The target is the MGS-like domain of the carbamoyl phosphate synthase large chain from Streptococcus pyogenes.

Target sequence: SHLSEFGQIVFTIADDSKAEALSLARRFKAIGYQIMATQGTAAYFAEQGLSACLVGKIGDAANDIPTLVRHGHVQAIVNTVGIKRTADKDGQMIRSSAIEQGVPLFTALDTAKAMLTVLESRCFNIEAI

Starting minibinder sequence: MNENEIQILRVVVEIVLEKTGEHVKTLILTTDVTGFSKKEKRKELMNYLMKGFSKADDVLNDKNLKLSEVKISFKTYLLKFPQ

This is the structural model for those sequences.
Amino acid sequence: SHLSEFGQIVFTIADDSKAEALSLARRFKAIGYQIMATQGTAAYFAEQGLSACLVGKIGDAANDIPTLVRHGHVQAIVNTVGIKRTADKDGQMIRSSAIEQGVPLFTALDTAKAMLTVLESRCFNIEAI
Amino acid sequence: MNENEIQILRVVVEIVLEKTGEHVKTLILTTDVTGFSKKEKRKELMNYLMKGFSKADDVLNDKNLKLSEVKISFKTYLLKFPQ
Repeated sequence: SHLSEFGQIVFTIADDSKAEALSLARRFKAIGYQIMATQGTAAYFAEQGLSACLVGKIGDAANDIPTLVRHGHVQAIVNTVGIKRTADKDGQMIRSSAIEQGVPLFTALDTAKAMLTVLESRCFNIEAI
Repeated sequence: MNENEIQILRVVVEIVLEKTGEHVKTLILTTDVTGFSKKEKRKELMNYLMKGFSKADDVLNDKNLKLSEVKISFKTYLLKFPQ
């Protein structure tokens, strides 16, 4: 097995977006990231053959998203909002934690998809820099 | 190793309107990678590209623009300075 040297991507995804998010999670994993997910998202991923490490519920002291972000291993959070118009308290905590620690937060899957296309591309060339 | 050389990784993100080419925003992100191995620099570039996309997404949200309405480009640099 491989330890991820790229860090962790955290997925917490509304039901209507889980299928599209799974595709993105597979692509992040193929690059080398460890996939972390909240309970509902992780369960969906597991049913489809993608093992993700479970993130604790918001407010659980050991492994919730704010705690993981503070530990410094989370490189991005992908968090979609369901049908609700108004961000709930959990969503506000996730956003606040990401801002505080400088962790990229993606709330739209199409933006995360565009970013994956760039990351997968050979048109950026660190070797030439 | 070059102990007298500071190395800065820079990511420049340009956002323009797809239809007109009108400039929307330029974002510049930098990080000190002095002493990093080639592998570590690659990892840091990947992380900074993700940060650039997240910041670009913030700009789009602030301006009520959809991704389909813009062209986002990234340029990366490894800048070297004597010390």

All structures and outcomes are computed rather than measured, with each effect derived by comparing predicted interfaces.

## Variant 1

The combination of Leu45Met, Phe53His and Tyr77Asn seems to hurt predicted binding relative to the starting design, the first reference. In that design, Leu45 on the binder's helix rests against target Phe124 and Ile126, Phe53 sits among target Phe106, Thr111, Ala114 and Met115, and Tyr77 on the third strand grazes target Ile129. The variant cannot be placed reliably, so its contacts are unknown. A polar histidine in a largely hydrophobic patch is one possible cause.

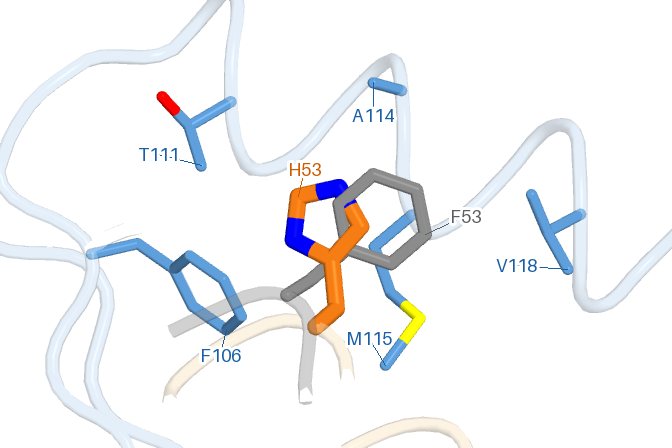
Phe53His is shown with target Phe106, Thr111, Ala114 and Met115, with the old side chain gray, the new one orange and target residues blue. Here and below, any dashes link polar atoms that lie close in one sampled model; the text follows the consensus of the predictions, so the two can differ.

## Variant 2

The prediction is that Phe53Asn weakens binding. The aromatic ring that lies against target Phe106 and Met115 gives way to a small polar amide, and no dependable binding arrangement emerges. Asparagine probably covers too little of this patch and is costly to withdraw from water.

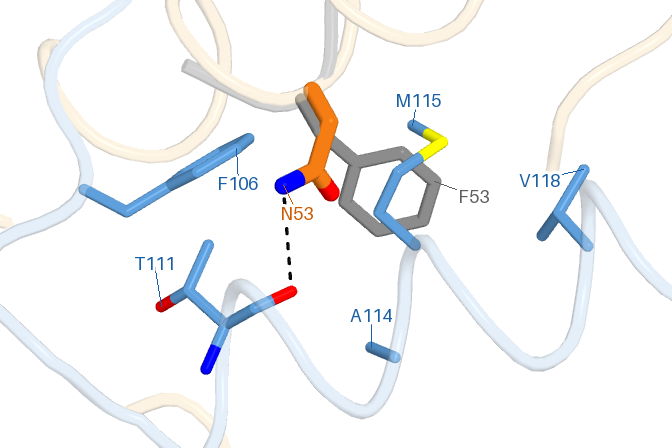
Phe53Asn is shown with target Phe106, Thr111, Ala114, Met115 and Val118.

## Variant 3

When it comes to Leu9Gln, Lys38Arg and Met50Gly, modelled binding gets worse. Binder Leu9 and Lys38 only brush target Ile126 and Glu127, respectively, whereas Met50 reaches from the helix to target Tyr33, Pro104 and Met115. The new complex is uncertain. Glycine removes that side chain and tends to destabilize helices, making it a likely, though unisolated, cause.

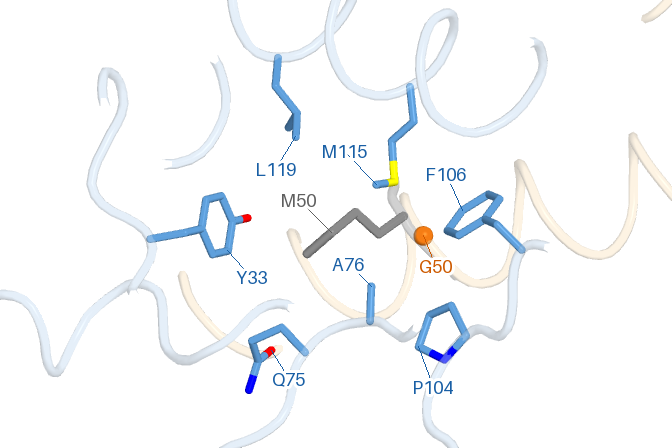
Met50Gly is shown with target Tyr33, Pro104, Phe106 and Met115.

## Variant 4

Phe53His alone is a predicted regression from the reference. The binder again has no well-defined position, so the other two mutations of variant 1 are not needed to produce a loss. Histidine keeps a flat ring but is smaller and more polar, suggesting that the patch around target Phe106 and Met115 needs hydrophobic bulk.

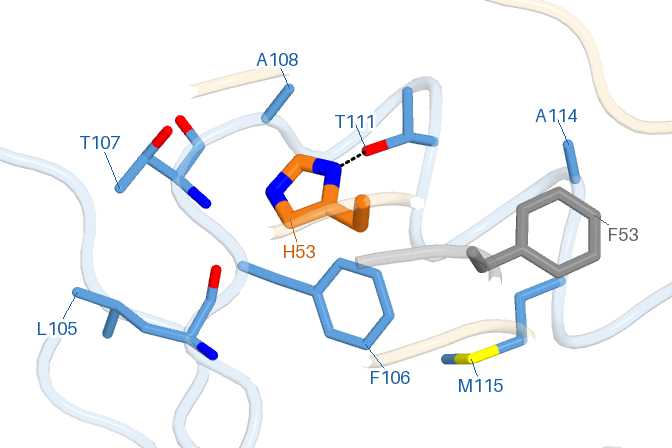
Phe53His is shown with target Phe106, Thr111, Ala114 and Met115.

## Variant 5

The Tyr77His mutation seems to help predicted binding. This strand position gives up its glancing contact with target Ile129, and histidine finds no lasting partner. Elsewhere, binder Met50 gains a contact with target Ile9. The benefit may be indirect, since the contacts at position 77 do not explain it. His77 is carried forward in the new reference.

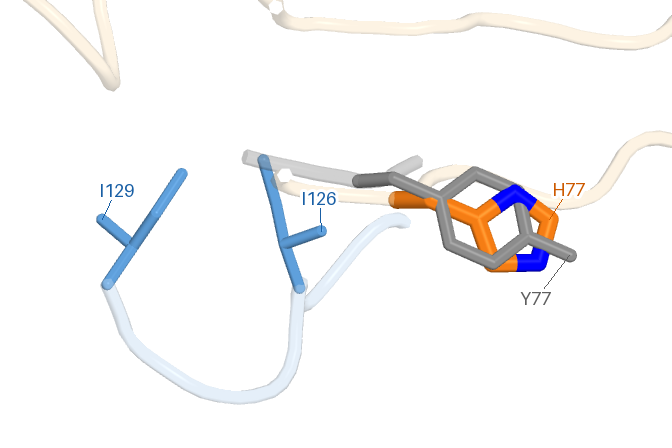
Tyr77His is shown with target Ile126 and Ile129.

## Variant 6

Together, Met50Ile, Asp57Glu, Phe74Asp and His77Phe are expected to weaken binding. The binder shifts, with Ile50 meeting target Pro104, Phe106 and Met115. Position 57 exchanges a hydrogen bond to target Thr111 for bonds to Thr107 and the Ala108 backbone. Position 74 trades hydrophobic contact with target Val118 for a salt bridge to Arg122, while Phe77 remains unengaged.

Binder Leu9, Val11 and Leu49 gain contacts, but Leu45 and Leu78 lose theirs with target Ile126 and Ile129. The new polar interactions may not repay the lost hydrophobic packing.

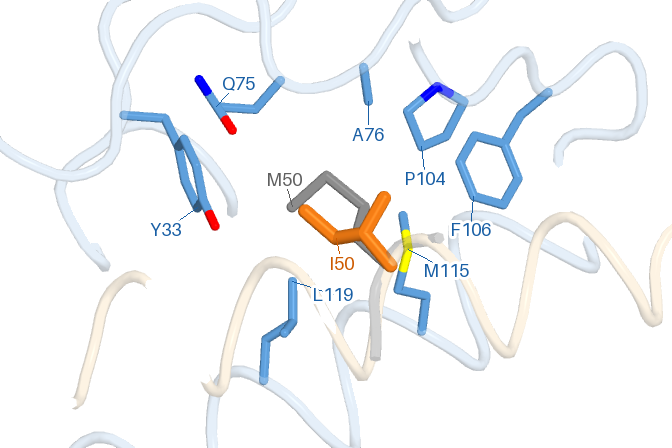
Met50Ile is shown with target Tyr33, Pro104, Phe106 and Met115.

## Variant 7

With Lys39Arg, computed binding stays about where it was. Arginine on the helix still touches target Glu5 but lacks the lysine's salt bridge, and binder Leu78 loses contact with target Ile129. These interactions appear to matter little here, and the reference keeps Lys39.

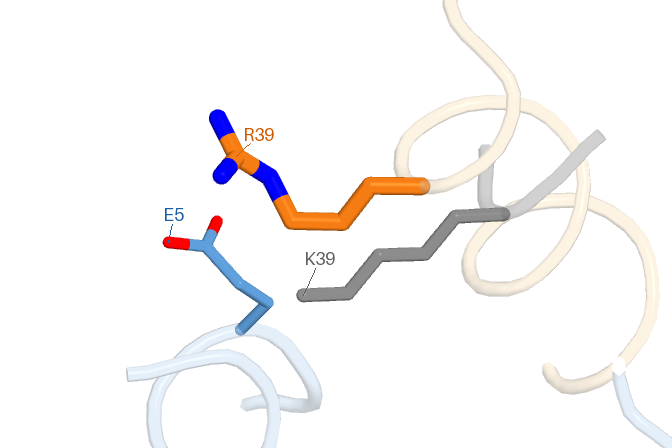
Lys39Arg is shown with target Glu5.

## Variant 8

The set Lys39Arg, Arg42Leu, Met50Ile and Ile72Glu is a large predicted improvement on the reference. Binder Arg42 lies near target Arg122, a like charge; leucine removes that pairing and settles against target Phe6. Ile50 keeps the methionine's contacts with target Tyr33, Met115 and Leu119 while exchanging Ile9 and Gln75 for Pro104 and Phe106. Arg39 forms a salt bridge with target Glu5, and position 72 has no consistent partner before or after.

Relief of repulsion and better hydrophobic packing are plausible explanations, although no single mutation can be credited. All four pass into the new reference.

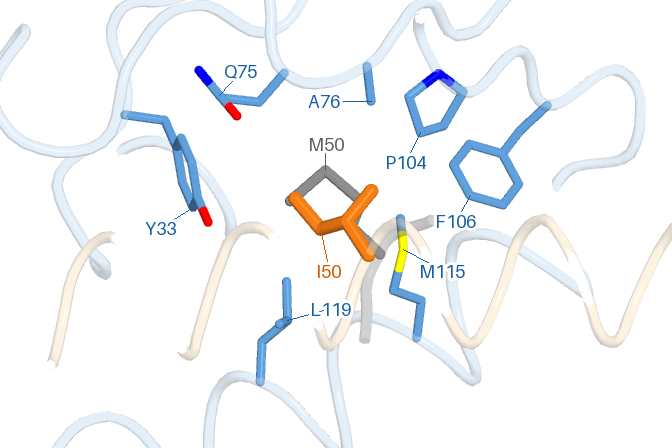
Met50Ile is shown with target Tyr33, Pro104, Phe106, Met115 and Leu119.

## Variant 9

Combining Lys38Arg, Leu45Glu, Met46Leu and Phe74Tyr seems to hurt predicted binding greatly. Glu45 turns a marginal contact with target Arg122 into a salt bridge, and Arg38 stays unengaged. Leu46 retains target Phe6 and Leu119 but no longer reaches Cys123. Tyr74 loses both the packing against target Val118 and the backbone hydrogen bond to Arg122. These losses may outweigh the salt bridge and the contacts gained by binder Met1, Leu9 and Arg39.

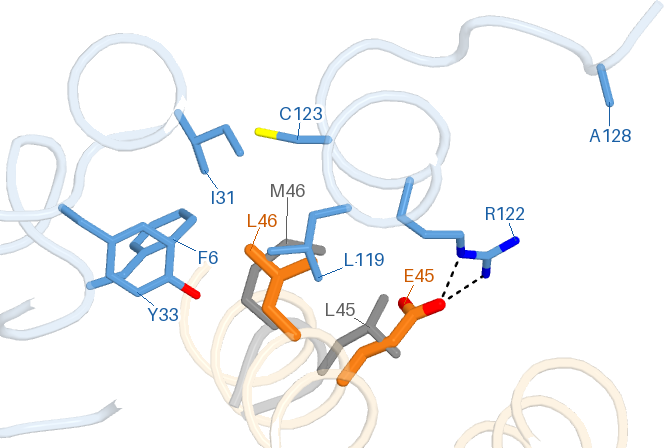
Met46Leu and Leu45Glu are shown with target Phe6, Leu119, Arg122 and Cys123.

## Variant 10

The prediction is that Ser54Met weakens binding substantially. Both side chains touch target Pro104 and Phe106, but neighbours on the helix suffer: binder Ile50 loses target Tyr33, and binder Phe53 loses target Val118. The long, flexible methionine may disturb how the helix sits without adding a partner of its own.

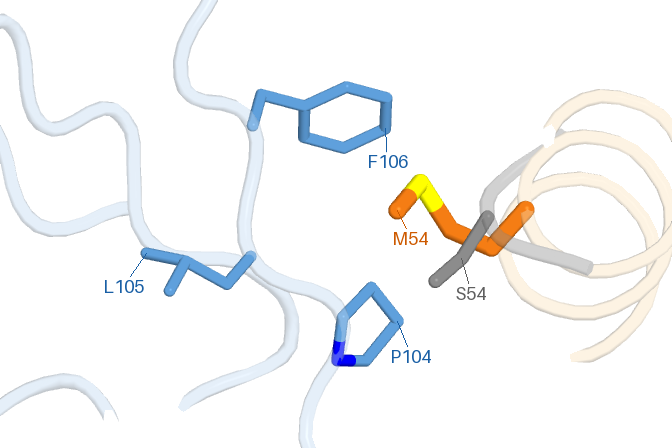
Ser54Met is shown with target Pro104, Leu105 and Phe106.

## Variant 11

As for Leu42Ser, Phe53Ile, Ser54Phe and Leu67Gln, modelled binding gets much worse. No trustworthy complex is obtained, so only the former contacts are informative. Polar residues replace the leucines that meet target Phe6 and Asp110, position 53 loses its ring, and position 54 gains bulk beside target Pro104. Any of these could contribute.

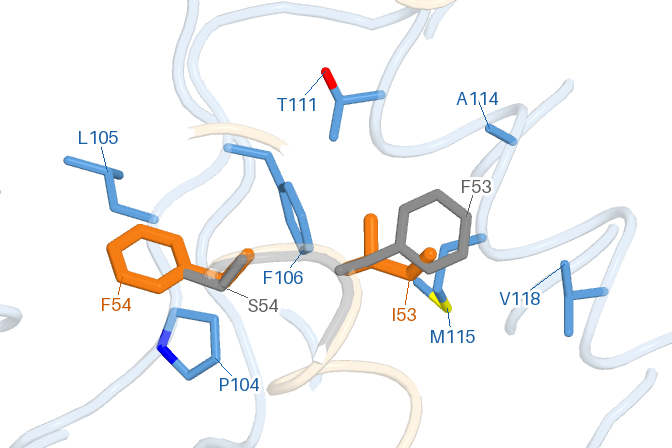
Phe53Ile and Ser54Phe are shown with target Pro104, Phe106, Met115 and Val118.

## Variant 12

Met46Trp, Phe53Trp and Leu67Tyr amount to a large predicted regression from the reference. There, binder Met46 fits against target Phe6, Leu119 and Cys123, Phe53 against target Phe106, Ala114, Met115 and Val118, and Leu67 against target Asp110. The variant's placement is unresolved. Two tryptophans on one helical face may exceed the available space, though the loop tyrosine could also play a part.

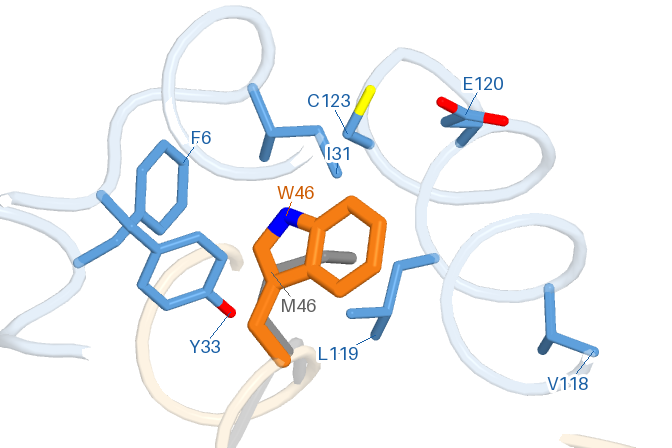
Met46Trp, laid onto the earlier design's pose, is shown with target Phe6, Tyr33, Leu119 and Cys123.

## Variant 13

The Ser54His, Leu67Phe and Phe74Trp mutations seem to help predicted binding. His54 keeps target Pro104 and Phe106, and Trp74 preserves both the contact with target Val118 and the backbone hydrogen bond to Arg122. In the binder's loop, position 67 moves from target Asp110 to Thr111. Binder Asp57 gains a hydrogen bond to the same threonine, while Arg39 loses its packing against target Glu5.

Larger rings may cover these surfaces more fully, although their contributions cannot be separated. The acceptance of histidine suggests that size alone does not explain the Ser54Met result. All three mutations join the reference.

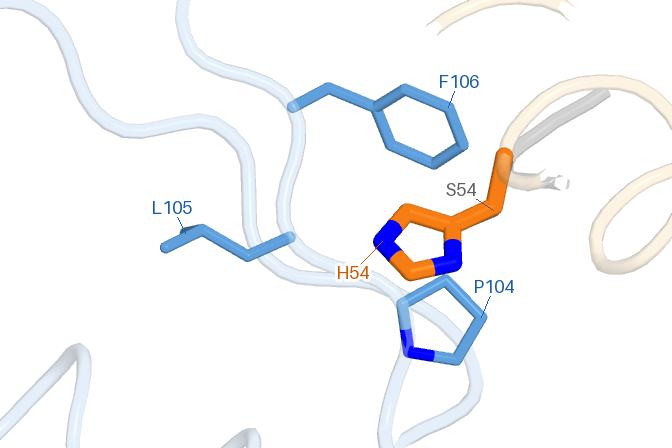
Ser54His is shown with target Pro104, Leu105 and Phe106.

## Variant 14

Leu45Arg, Leu49Gln, Phe53Ala and Glu72Ile are expected to weaken binding sharply. Ala53 retains target Phe106 and Met115 but loses Ala114 and Val118, and Gln49 loses target Arg122. Arg45 leaves target Ile129 for Phe124 and hydrogen bonds to the backbone of Leu119 and Ser121, while position 72 gives up a faint contact with target Ala114.

The binder shifts, gaining some contacts elsewhere but drawing its Leu42 and Met46 away from target Cys123. A diminished hydrophobic face probably costs more than the new interactions return.

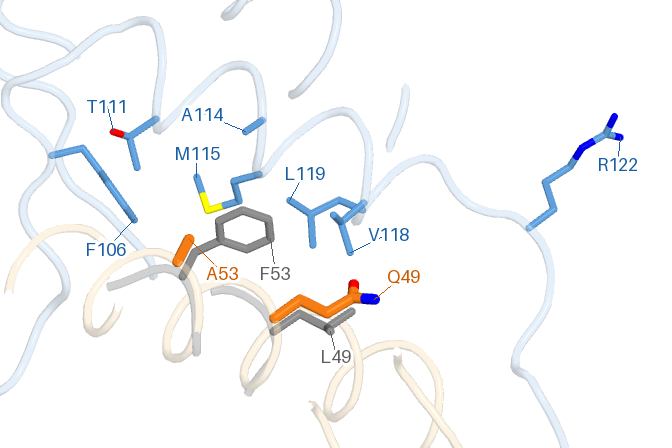
Phe53Ala and Leu49Gln are shown with target Phe106, Met115, Val118, Leu119 and Arg122.

## Variant 15

With Met46His, computed binding gets worse. Histidine keeps target Phe6, Leu119 and Cys123, loses Arg122 and adds a hydrogen bond to Tyr33. That bond apparently does not compensate for placing a rigid, polar ring in a mostly nonpolar site.

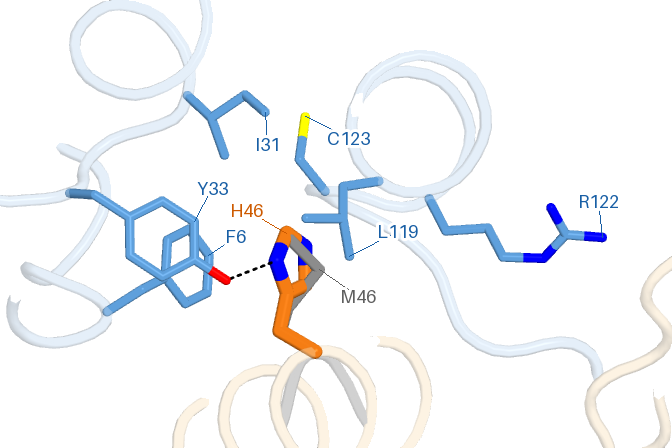
Met46His is shown with target Phe6, Tyr33, Leu119, Arg122 and Cys123.

## Variant 16

Lys75Glu is a large predicted regression from the reference. Neither residue at this strand position engages the target consistently. Elsewhere, binder Asn47 gains a hydrogen bond to target Gln75, and binder Phe67 reaches target Asp110. The contacts do not explain the loss; an effect of charge reversal on the binder's own fold is only a possibility.

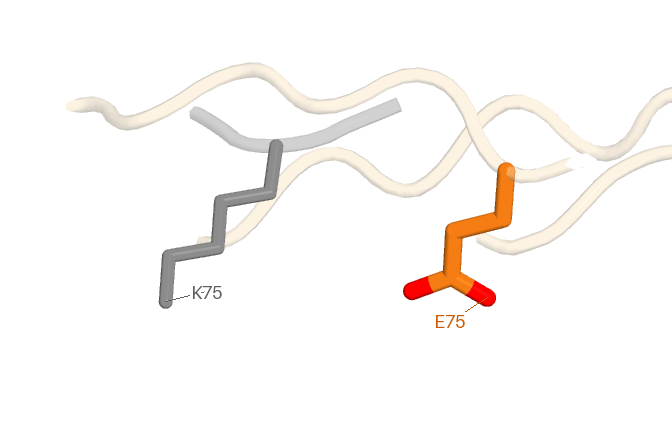
Lys75Glu is shown with the old binder laid onto the new pose and no target residue close enough to draw.

## The resulting design and the target's preferences

The best design overall is variant 13, which has a confidently modelled interface and far better predicted binding than the start. It carries Lys39Arg, Arg42Leu, Met50Ile, Ser54His, Leu67Phe, Ile72Glu, Phe74Trp and Tyr77His.

Final sequence: MNENEIQILRVVVEIVLEKTGEHVKTLILTTDVTGFSKREKLKELMNYLIKGFHKADDVLNDKNLKFSEVKESWKTHLLKFPQ

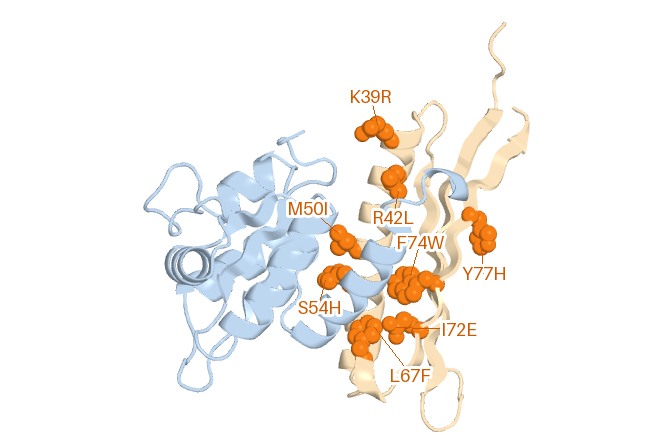
The final complex is shown with the target pale blue, the binder pale orange and side chains that differ from the start as orange spheres.

The predictions favor a binder helix with a continuous hydrophobic face. Leu42 and a flexible Met46 cover target Phe6 and Cys123, Leu49 meets target Val118 and Leu119, and Ile50 and Phe53 share target Phe106 and Met115. Single mutations support phenylalanine at 53 and methionine at 46 most directly. Around this core, the favored design places Trp74 against target Val118, His54 against target Pro104, Phe67 and a hydrogen-bonding Asp57 at target Thr111, and a positive residue 39 near target Glu5, though support for these comes mainly from combined mutations.

The predictions disfavor polar replacements at binder positions 46 and 53, methionine at 54 and glutamate at 75. Less directly, they argue against glycine at 50, tryptophans at 46 and 53, and a positive residue 42 beside target Arg122. Added salt bridges and hydrogen bonds are not favored when they come at the expense of hydrophobic packing.